User: What is the target here?

Advisor: It is ClpS from Mycobacteriales, an adapter protein that delivers substrates to the ATP-dependent Clp protease.

User: The binder is a nanobody, and both chains are numbered sequentially, without an antibody numbering scheme.

Target: MSSPSAPLATPDVELDVHTLSSENLPWLCIVWDDPVNLMSYVTYVFQTVLGFSKKRATELMMQVHTEGKAVVSSGEKDKVEGDVKKLHTAGLWATMQQAG

Starting nanobody: EVQLVESGGGLVQPGGSLRLSCTTSTSSYIILEMGWYRQAPGKQRELVASITKFGRTRYADSMKGRFTISRDNARNTVFLEMNNLTTEDTAVYYCNADLRDESYIAYEYWGQGTQVTVSS

Computed backbone of the complex, before any changes:
């Protein structure tokens, strides 16, 4: 249910830009689908590591499951780098890339 | 740098089959996902099929059942088998890949495209 009711990039970025210029566009943390991790474990990690409500963590986990990946955080490079490292420590496949 | 090389396009009659391949020229990046998009003249580029590092596939609804994506990890190659082709499948087909470096930064790459033409 990701396509029409929950567009891929926009719902979680209410603070994503902080008045950035084009060369300082925010970084994105992306979690990729992984057959080893249970859906309930992924949801748990999104709640405990990234601070999401159970509802929002479940929505993001379902996006990972159905679409293969989801953006789970955004912001300055150092913040996103930290989120990627925490997700790796929890055993999830996470990467980062700059928006644009 | 990374390059994606497509092959297998060409002219085929309606009802025919074609097999596209795309090889990614990298030894240092990990391939997270590869896939095929297509663009017909005057239309937007659209997803055809994709496959993740772990083998999970996705297909656009209109291609379901006719097209099959698969991969050969040893050769960093993805294949698209296209069956029961129609003139509506005429387009340039582009390989796409999401790759990850040692710092977990992901990059998106596109091939140059290979023409598929379905006509009598």
């Amino acid at each position: 249910m990701s396509s029409p009711s929950a567009p891929l990039a926009t719902p979680d970025v209410e603070l994503d830009v902080h008045t950035l210029s084009s060369e300082n566009l925010p970084w994105l943390c992306i979690v990729w689908d992984d057959p080893v991790n249970l859906m309930s474990y992924v949801t748990y990690v999104f709640q405990t590591v990234l601070g999401f409500s159970k509802k929002r963590a479940t929505e993001l986990m379902m996006q990972v499951h159905t679409e293969g990946k989801a953006v789970v955080s955004s912001g300055e490079k150092d913040k996103v780098e930290g989120d990627v490292k925490k997700l790796h420590t929890a055993g999830l496949w996470a990467t980062m890339q700059q928006a644009g | 740098e990374v390059q994606l090389v497509e092959s297998g396009g060409g002219l085929v009659q309606p009802g025919g089959s074609l097999r596209l391949s795309c090889t990614t020229s990298t030894s240092s990046y990990i391939i997270l996902e590869m896939g095929w998009y297509r663009q017909a003249p005057g239309k937007q580029r659209e997803l055809v099929a994709s496959i993740t590092k772990f083998g999970r596939t996705r297909y656009a609804d209109s291609m379901k059942g006719r097209f099959t994506i698969s991969r050969d990890n040893a050769r960093n190659t993805v294949f698209l088998e296209m069956n029961n082709l129609t003139t509506e499948d005429t387009a340039v087909y582009y390989c796409n890949a999401d790759l990850r470096d040692e710092s977990y930064i992901a990059y998106e790459y596109w091939g140059q495209g290979t023409q598929v033409t379905v006509s009598s």

Where does it sit?

Advisor: Its three CDR loops cover a patch that includes the target's W32 and W93, the D33–P35 loop, H65–K69, the A94–Q97 strand and helix residues V84 and H88. Every structure and outcome that follows is computed, and none is measured.

User: What does R56H in the binder's CDR2 do?

Advisor: R56 forms a salt bridge with target D33 and a hydrogen bond to H65. The mutant ranks about level with the start, which remains the current lead. Histidine gives up the bridge but hydrogen-bonds to the target backbone at H65 and T66 and rests against E67 and G68, which may compensate.

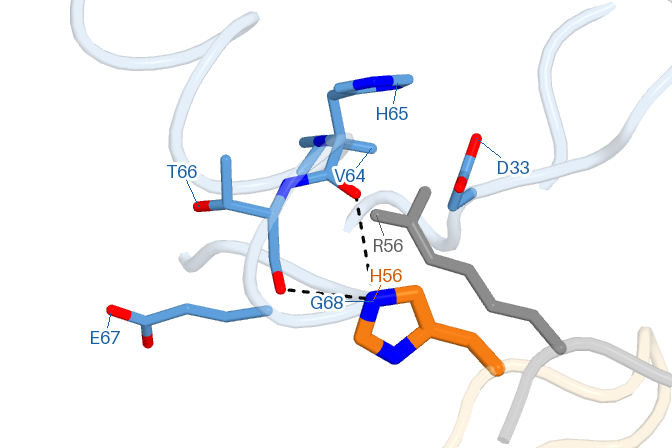
R56H near target D33 and H65–G68, with the old side chain gray, the new one orange and target residues blue. Throughout, dashed lines are the polar contacts of just the one model drawn; the description keeps to bonds found in a majority of the models.

User: How about F54W+R100M?

Advisor: F54 in CDR2 lies against target D34, P35 and W93, while R100 in CDR3 touches T95. The pair ranks higher and becomes the current lead. The broader ring of W54 also reaches target W32 and D33, and M100 adds W93. Both plausibly cover more of the exposed tryptophans with nonpolar surface, though their contributions cannot be separated.

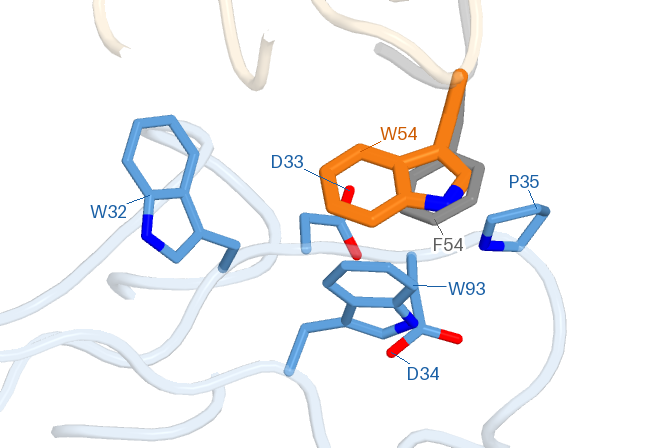
F54W beside target W32, D33, D34, P35 and W93.

User: And L32F+E33D in CDR1?

Advisor: Binder L32 contacts target W32 and W93, and binder E33 leans on W32 while forming a salt bridge with K69. This mutant ranks lower than the current lead. Phenylalanine adds target T95, but the shorter aspartate loses the bridge, and binder W54 slips off W32. Crowding by the ring or the acid's reduced reach could be responsible.

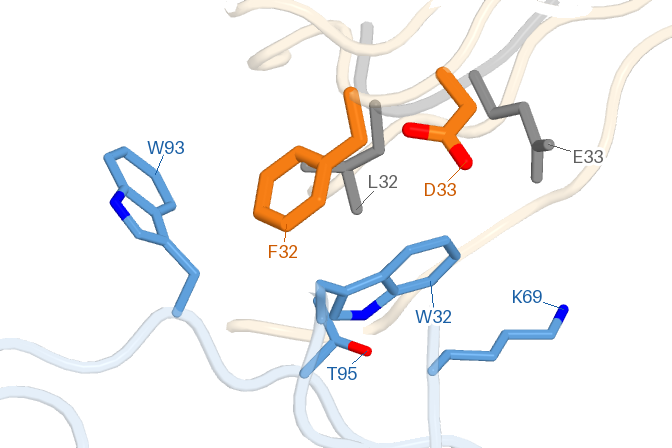
L32F+E33D with target W32, K69, W93 and T95.

User: What happens with Y104G?

Advisor: This CDR3 tyrosine rests on target V84 and H88, and its backbone hydrogen-bonds to that of M96. Glycine ranks higher and takes over as the current lead. The helix contacts go and the backbone bond stays, so the contacts alone do not explain the gain. Perhaps glycine lets the loop settle more easily along the target strand.

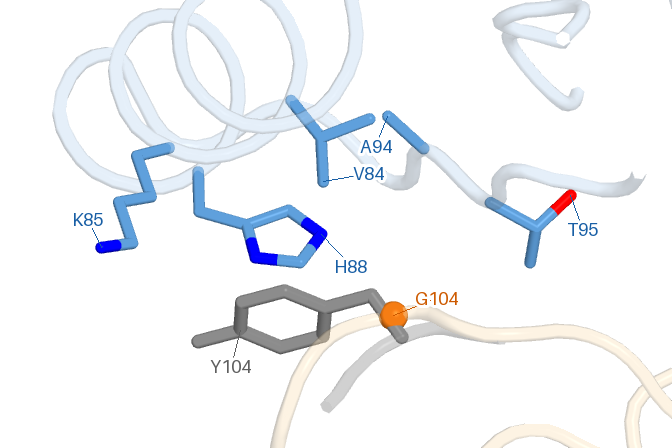
Y104G near target V84, H88, A94 and T95.

User: What about E33L?

Advisor: Binder E33 still touches target W32 and pairs with K69. Leucine ranks lower, so glutamate stays. The new side chain meets both residues but cannot form a salt bridge, and binder I30 and W54 lose contact with target W93 and W32, respectively. A nonpolar group may sit poorly beside the lysine and unsettle its neighbors.

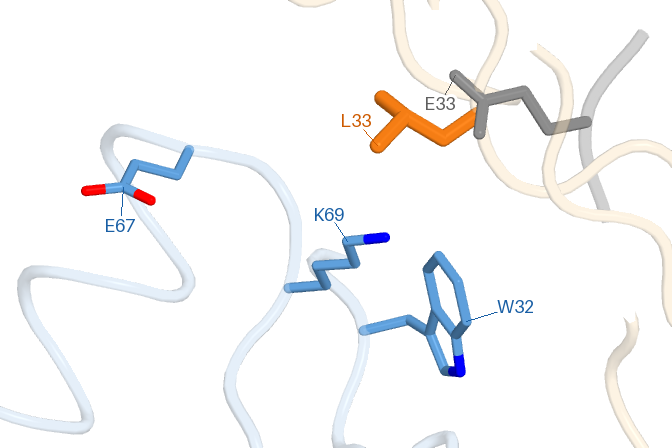
E33L with target W32, E67 and K69.

User: How does D98Q fare?

Advisor: In the current lead, D98 in CDR3 only grazes target W32 and K69. The mutant ranks higher, and Q98 is carried forward. Glutamine just brushes target W32 and Q97, so no firm new contact accounts for this. A neutral amide may be cheaper to shield from water than a poorly paired charge.

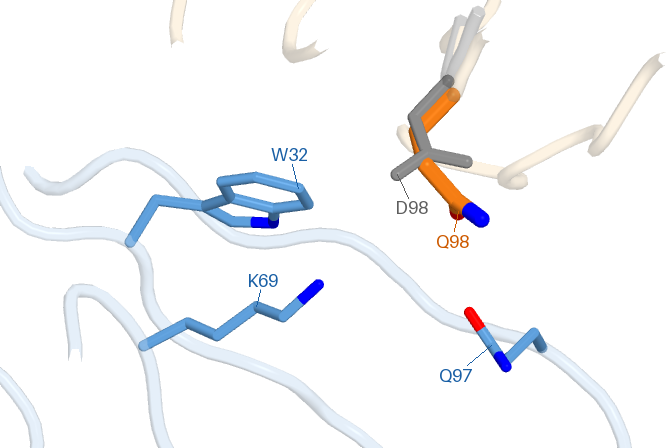
D98Q near target W32, K69 and Q97.

User: What does A106S do?

Advisor: A106 in CDR3 sits against target T95 and shares a backbone hydrogen bond with M96. Serine ranks far lower. It keeps those contacts and adds hydrogen bonds to target T95 and Q97, but the pose shifts: binder I30 leaves W93, and binder R58 approaches the like-charged K69. Accommodating the hydroxyl seems to cost more than its bonds return.

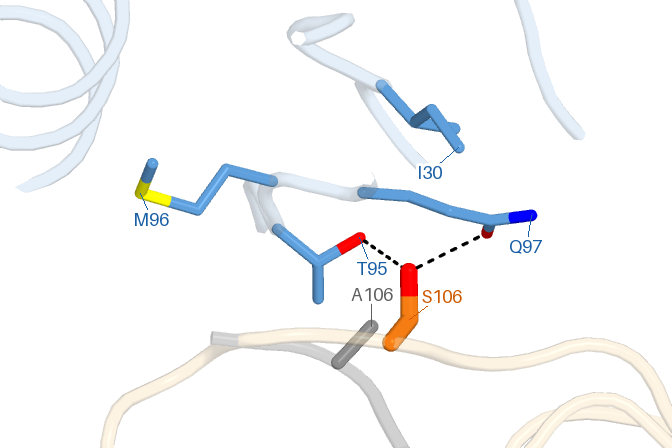
A106S beside the target's I30, T95, M96 and Q97.

User: And I30R in the binder's CDR1?

Advisor: The isoleucine lies on target W93. With arginine there, the design ranks far below the current lead. The W93 contact persists, so the contacts offer little explanation. A compact hydrophobic group probably suits this spot better than a long, charged one.

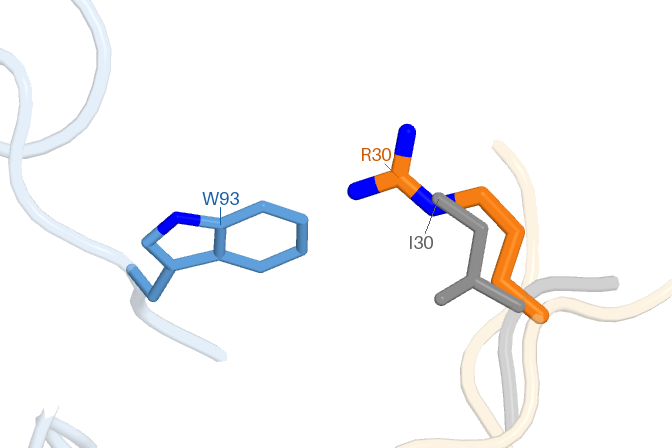
I30R against target W93.

User: What if E33L is made with Q98 in place?

Advisor: Here too, binder E33 touches target W32 and bridges to K69. The mutant ranks far lower, a steeper drop than before. Leucine now reaches only W32, consistent with a nonpolar side chain having little to offer K69.

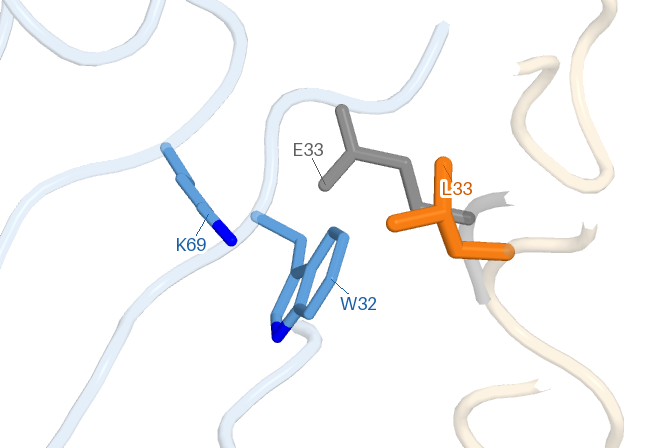
E33L near target W32 and K69.

User: How about L32I+K53R?

Advisor: Binder L32 touches both target tryptophans, and K53 in CDR2 lies on W93. Together the mutations rank higher, giving a new current lead. The new residues keep the same partners, while binder E33 loses its bridge to K69, W54 leaves target D33 and A106 leaves T95. The gain is hard to read from contacts. Isoleucine might fit more snugly, or arginine's flat guanidinium might lie better on the ring.

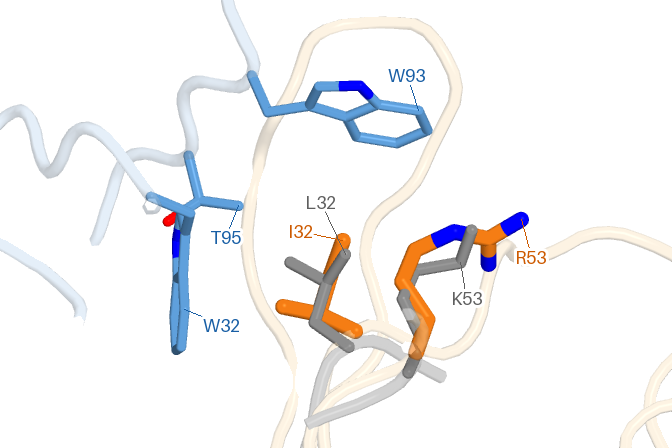
L32I+K53R with target W32, W93 and T95.

User: What comes of I32Q+G104D?

Advisor: Binder I32 contacts target W32 and W93, and G104 makes the backbone bond to M96. This mutant ranks far lower, and its pose is too uncertain to assign contacts. A polar amide against the tryptophans or a charge beside the strand could each be disruptive.

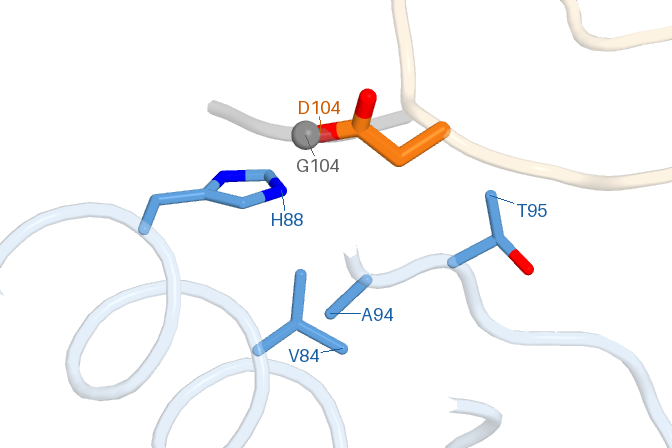
G104D near target V84, H88, A94 and T95.

User: And S103A in CDR3?

Advisor: S103 has only a glancing contact with target V84 and H88. The ranking is essentially unchanged, and the current lead stands. Alanine is just as peripheral, suggesting that the hydroxyl contributes little.

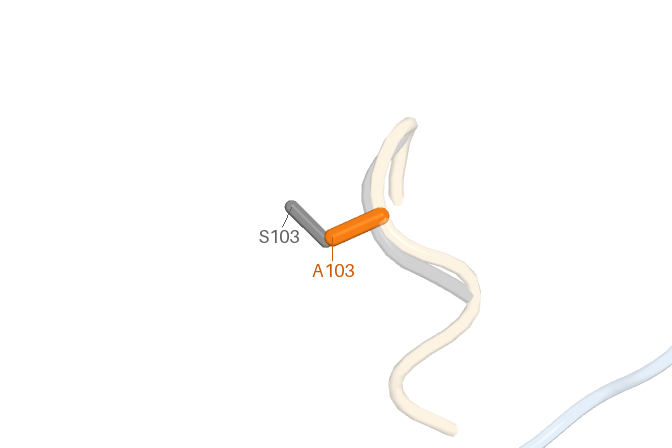
S103A, with no target residue near enough to draw.

User: What about R56S+G104S?

Advisor: Binder R56 now bridges to target D33, hydrogen-bonds to the backbone of H65 and T66, and touches G68. G104 bonds to the M96 backbone. The double mutant ranks far lower. S56 barely reaches D33 and loses the rest, while S104 keeps its backbone bond, though binder I105 leaves M96 and I30 leaves W93. Losing arginine's network is a plausible cause, but a side chain at 104 may also hurt.

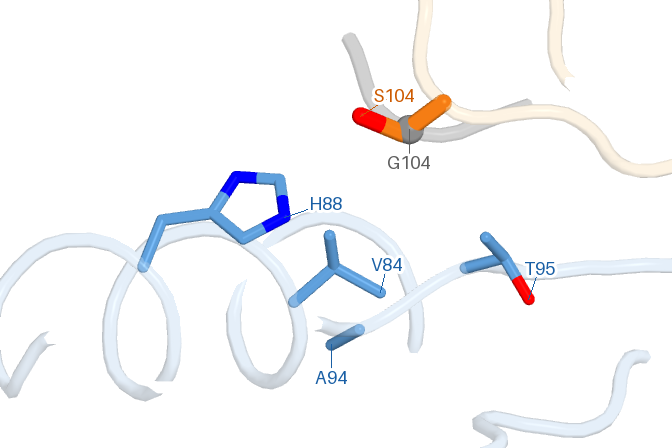
G104S near target V84, H88, A94 and T95.

User: How does I32V+R53A do?

Advisor: Binder I32 spans the two target tryptophans, and R53 rests on W93. The pair ranks lower. Valine retains only W32, although alanine still touches W93. Shortening both side chains probably leaves that ring less well covered.

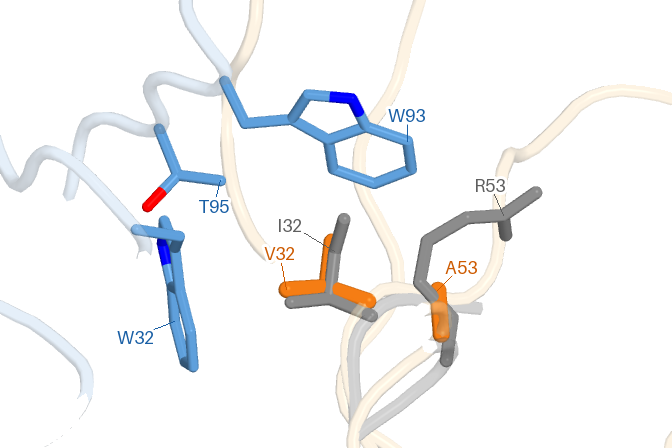
I32V+R53A with target W32, W93 and T95.

User: And I30R+E33M?

Advisor: Binder I30 lies on target W93, and E33 on W32. This combination ranks far below the current lead. The pose moves, R30 finds no stable partner, and binder W54 comes off W32, though M33 stays on it. Since I30R alone also falls sharply, arginine may explain much of the drop, leaving methionine's share unknown.

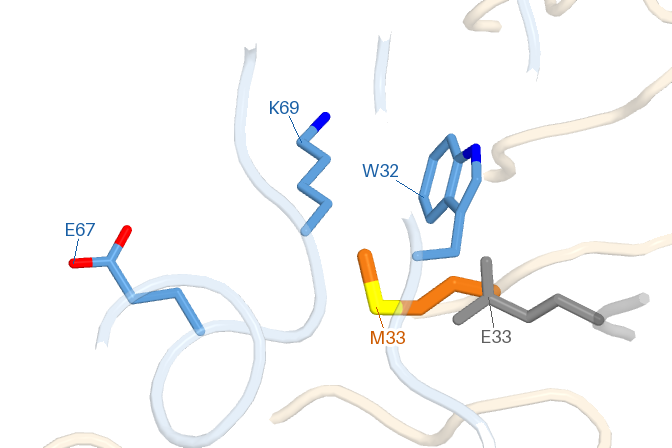
E33M near target W32, E67 and K69.

User: What does I32M do?

Advisor: It replaces the binder isoleucine that touches target W32 and W93, and it ranks lower. Methionine reaches both rings, and several contacts return, including binder E33's bridge to K69, but R53 loses W93. The longer, more flexible chain may displace that neighbor or fit less firmly than isoleucine.

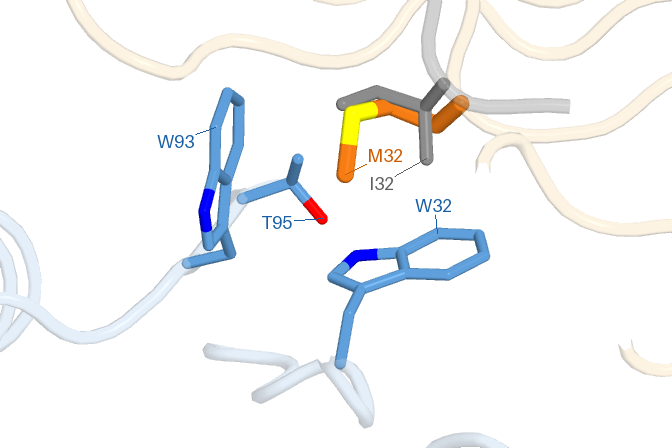
I32M with target W32, W93 and T95.

User: How about W54M+Q98N?

Advisor: Binder W54 covers target W32, D34, P35 and W93. In the current lead, Q98 rests on W32 and hydrogen-bonds to Q97. The mutant ranks far lower. M54 keeps only P35, N98 makes no consistent contact, and binder I32 loses W93. Both replacements appear to lack the reach to cover the tryptophans, though neither can be blamed alone.

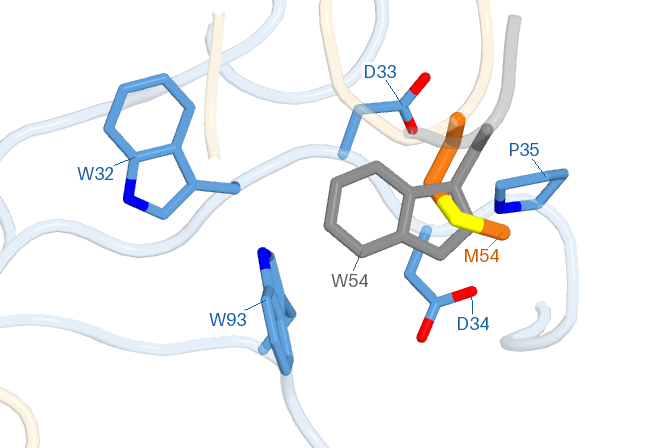
W54M near target W32, D33, D34, P35 and W93.

User: And S103V?

Advisor: Binder S103 merely skims target V84 and H88. Valine ranks about the same, so serine is kept. It comes no closer to engaging the helix, which suggests that this position lies at the fringe of the interface.

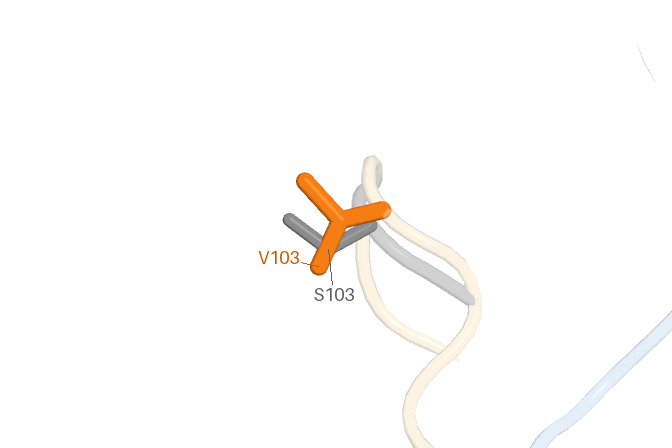
S103V, with no target residue within drawing range.

User: Which design comes out best overall?

Advisor: The one carrying L32I+K53R+F54W+D98Q+R100M+Y104G. It ranks far higher than the start and has a confidently predicted interface, though whether it really binds is unknown.

Final nanobody: EVQLVESGGGLVQPGGSLRLSCTTSTSSYIIIEMGWYRQAPGKQRELVASITRWGRTRYADSMKGRFTISRDNARNTVFLEMNNLTTEDTAVYYCNAQLMDESGIAYEYWGQGTQVTVSS

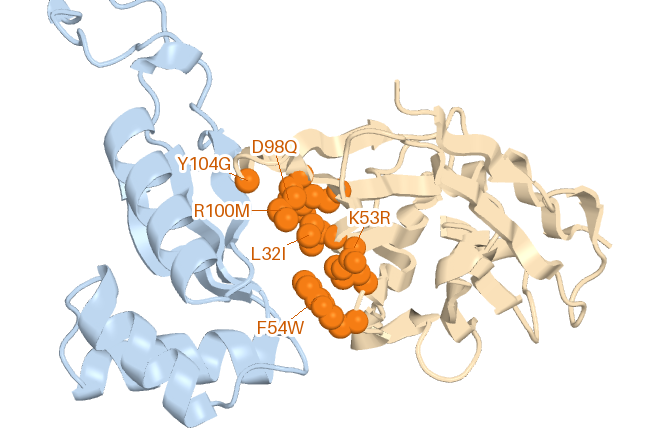
The final complex, with the target pale blue, the binder pale orange and side chains that differ from the start as orange spheres.

User: So what does this target want from a binder?

Advisor: The predictions favor close coverage of target W32 and W93. On the binder, that means branched hydrophobic residues at 30 and 32, a broad aromatic at 54, and long side chains such as R53 and M100, although several of these are supported only by paired mutations. Neutral glutamine at 98 is preferred to aspartate. Glutamate is favored at 33, even though its salt bridge to target K69 is absent from the best design.

Binder position 56 seems to need a side chain that can hydrogen-bond around target H65 and T66, with arginine and histidine performing alike. Along the target strand, the predictions favor binder G104 and A106 making backbone bonds to M96, with I105 resting on it. Binder position 103 accepts serine, alanine or valine.

The changes to avoid on the binder are arginine at 30, methionine at 32, leucine at 33, tyrosine at 104 and serine at 106, and probably anything that shortens the side chains covering the tryptophans. Extra hydrogen bonds or salt bridges do not by themselves improve predicted binding here, especially when they come with a loss of contact at target W93.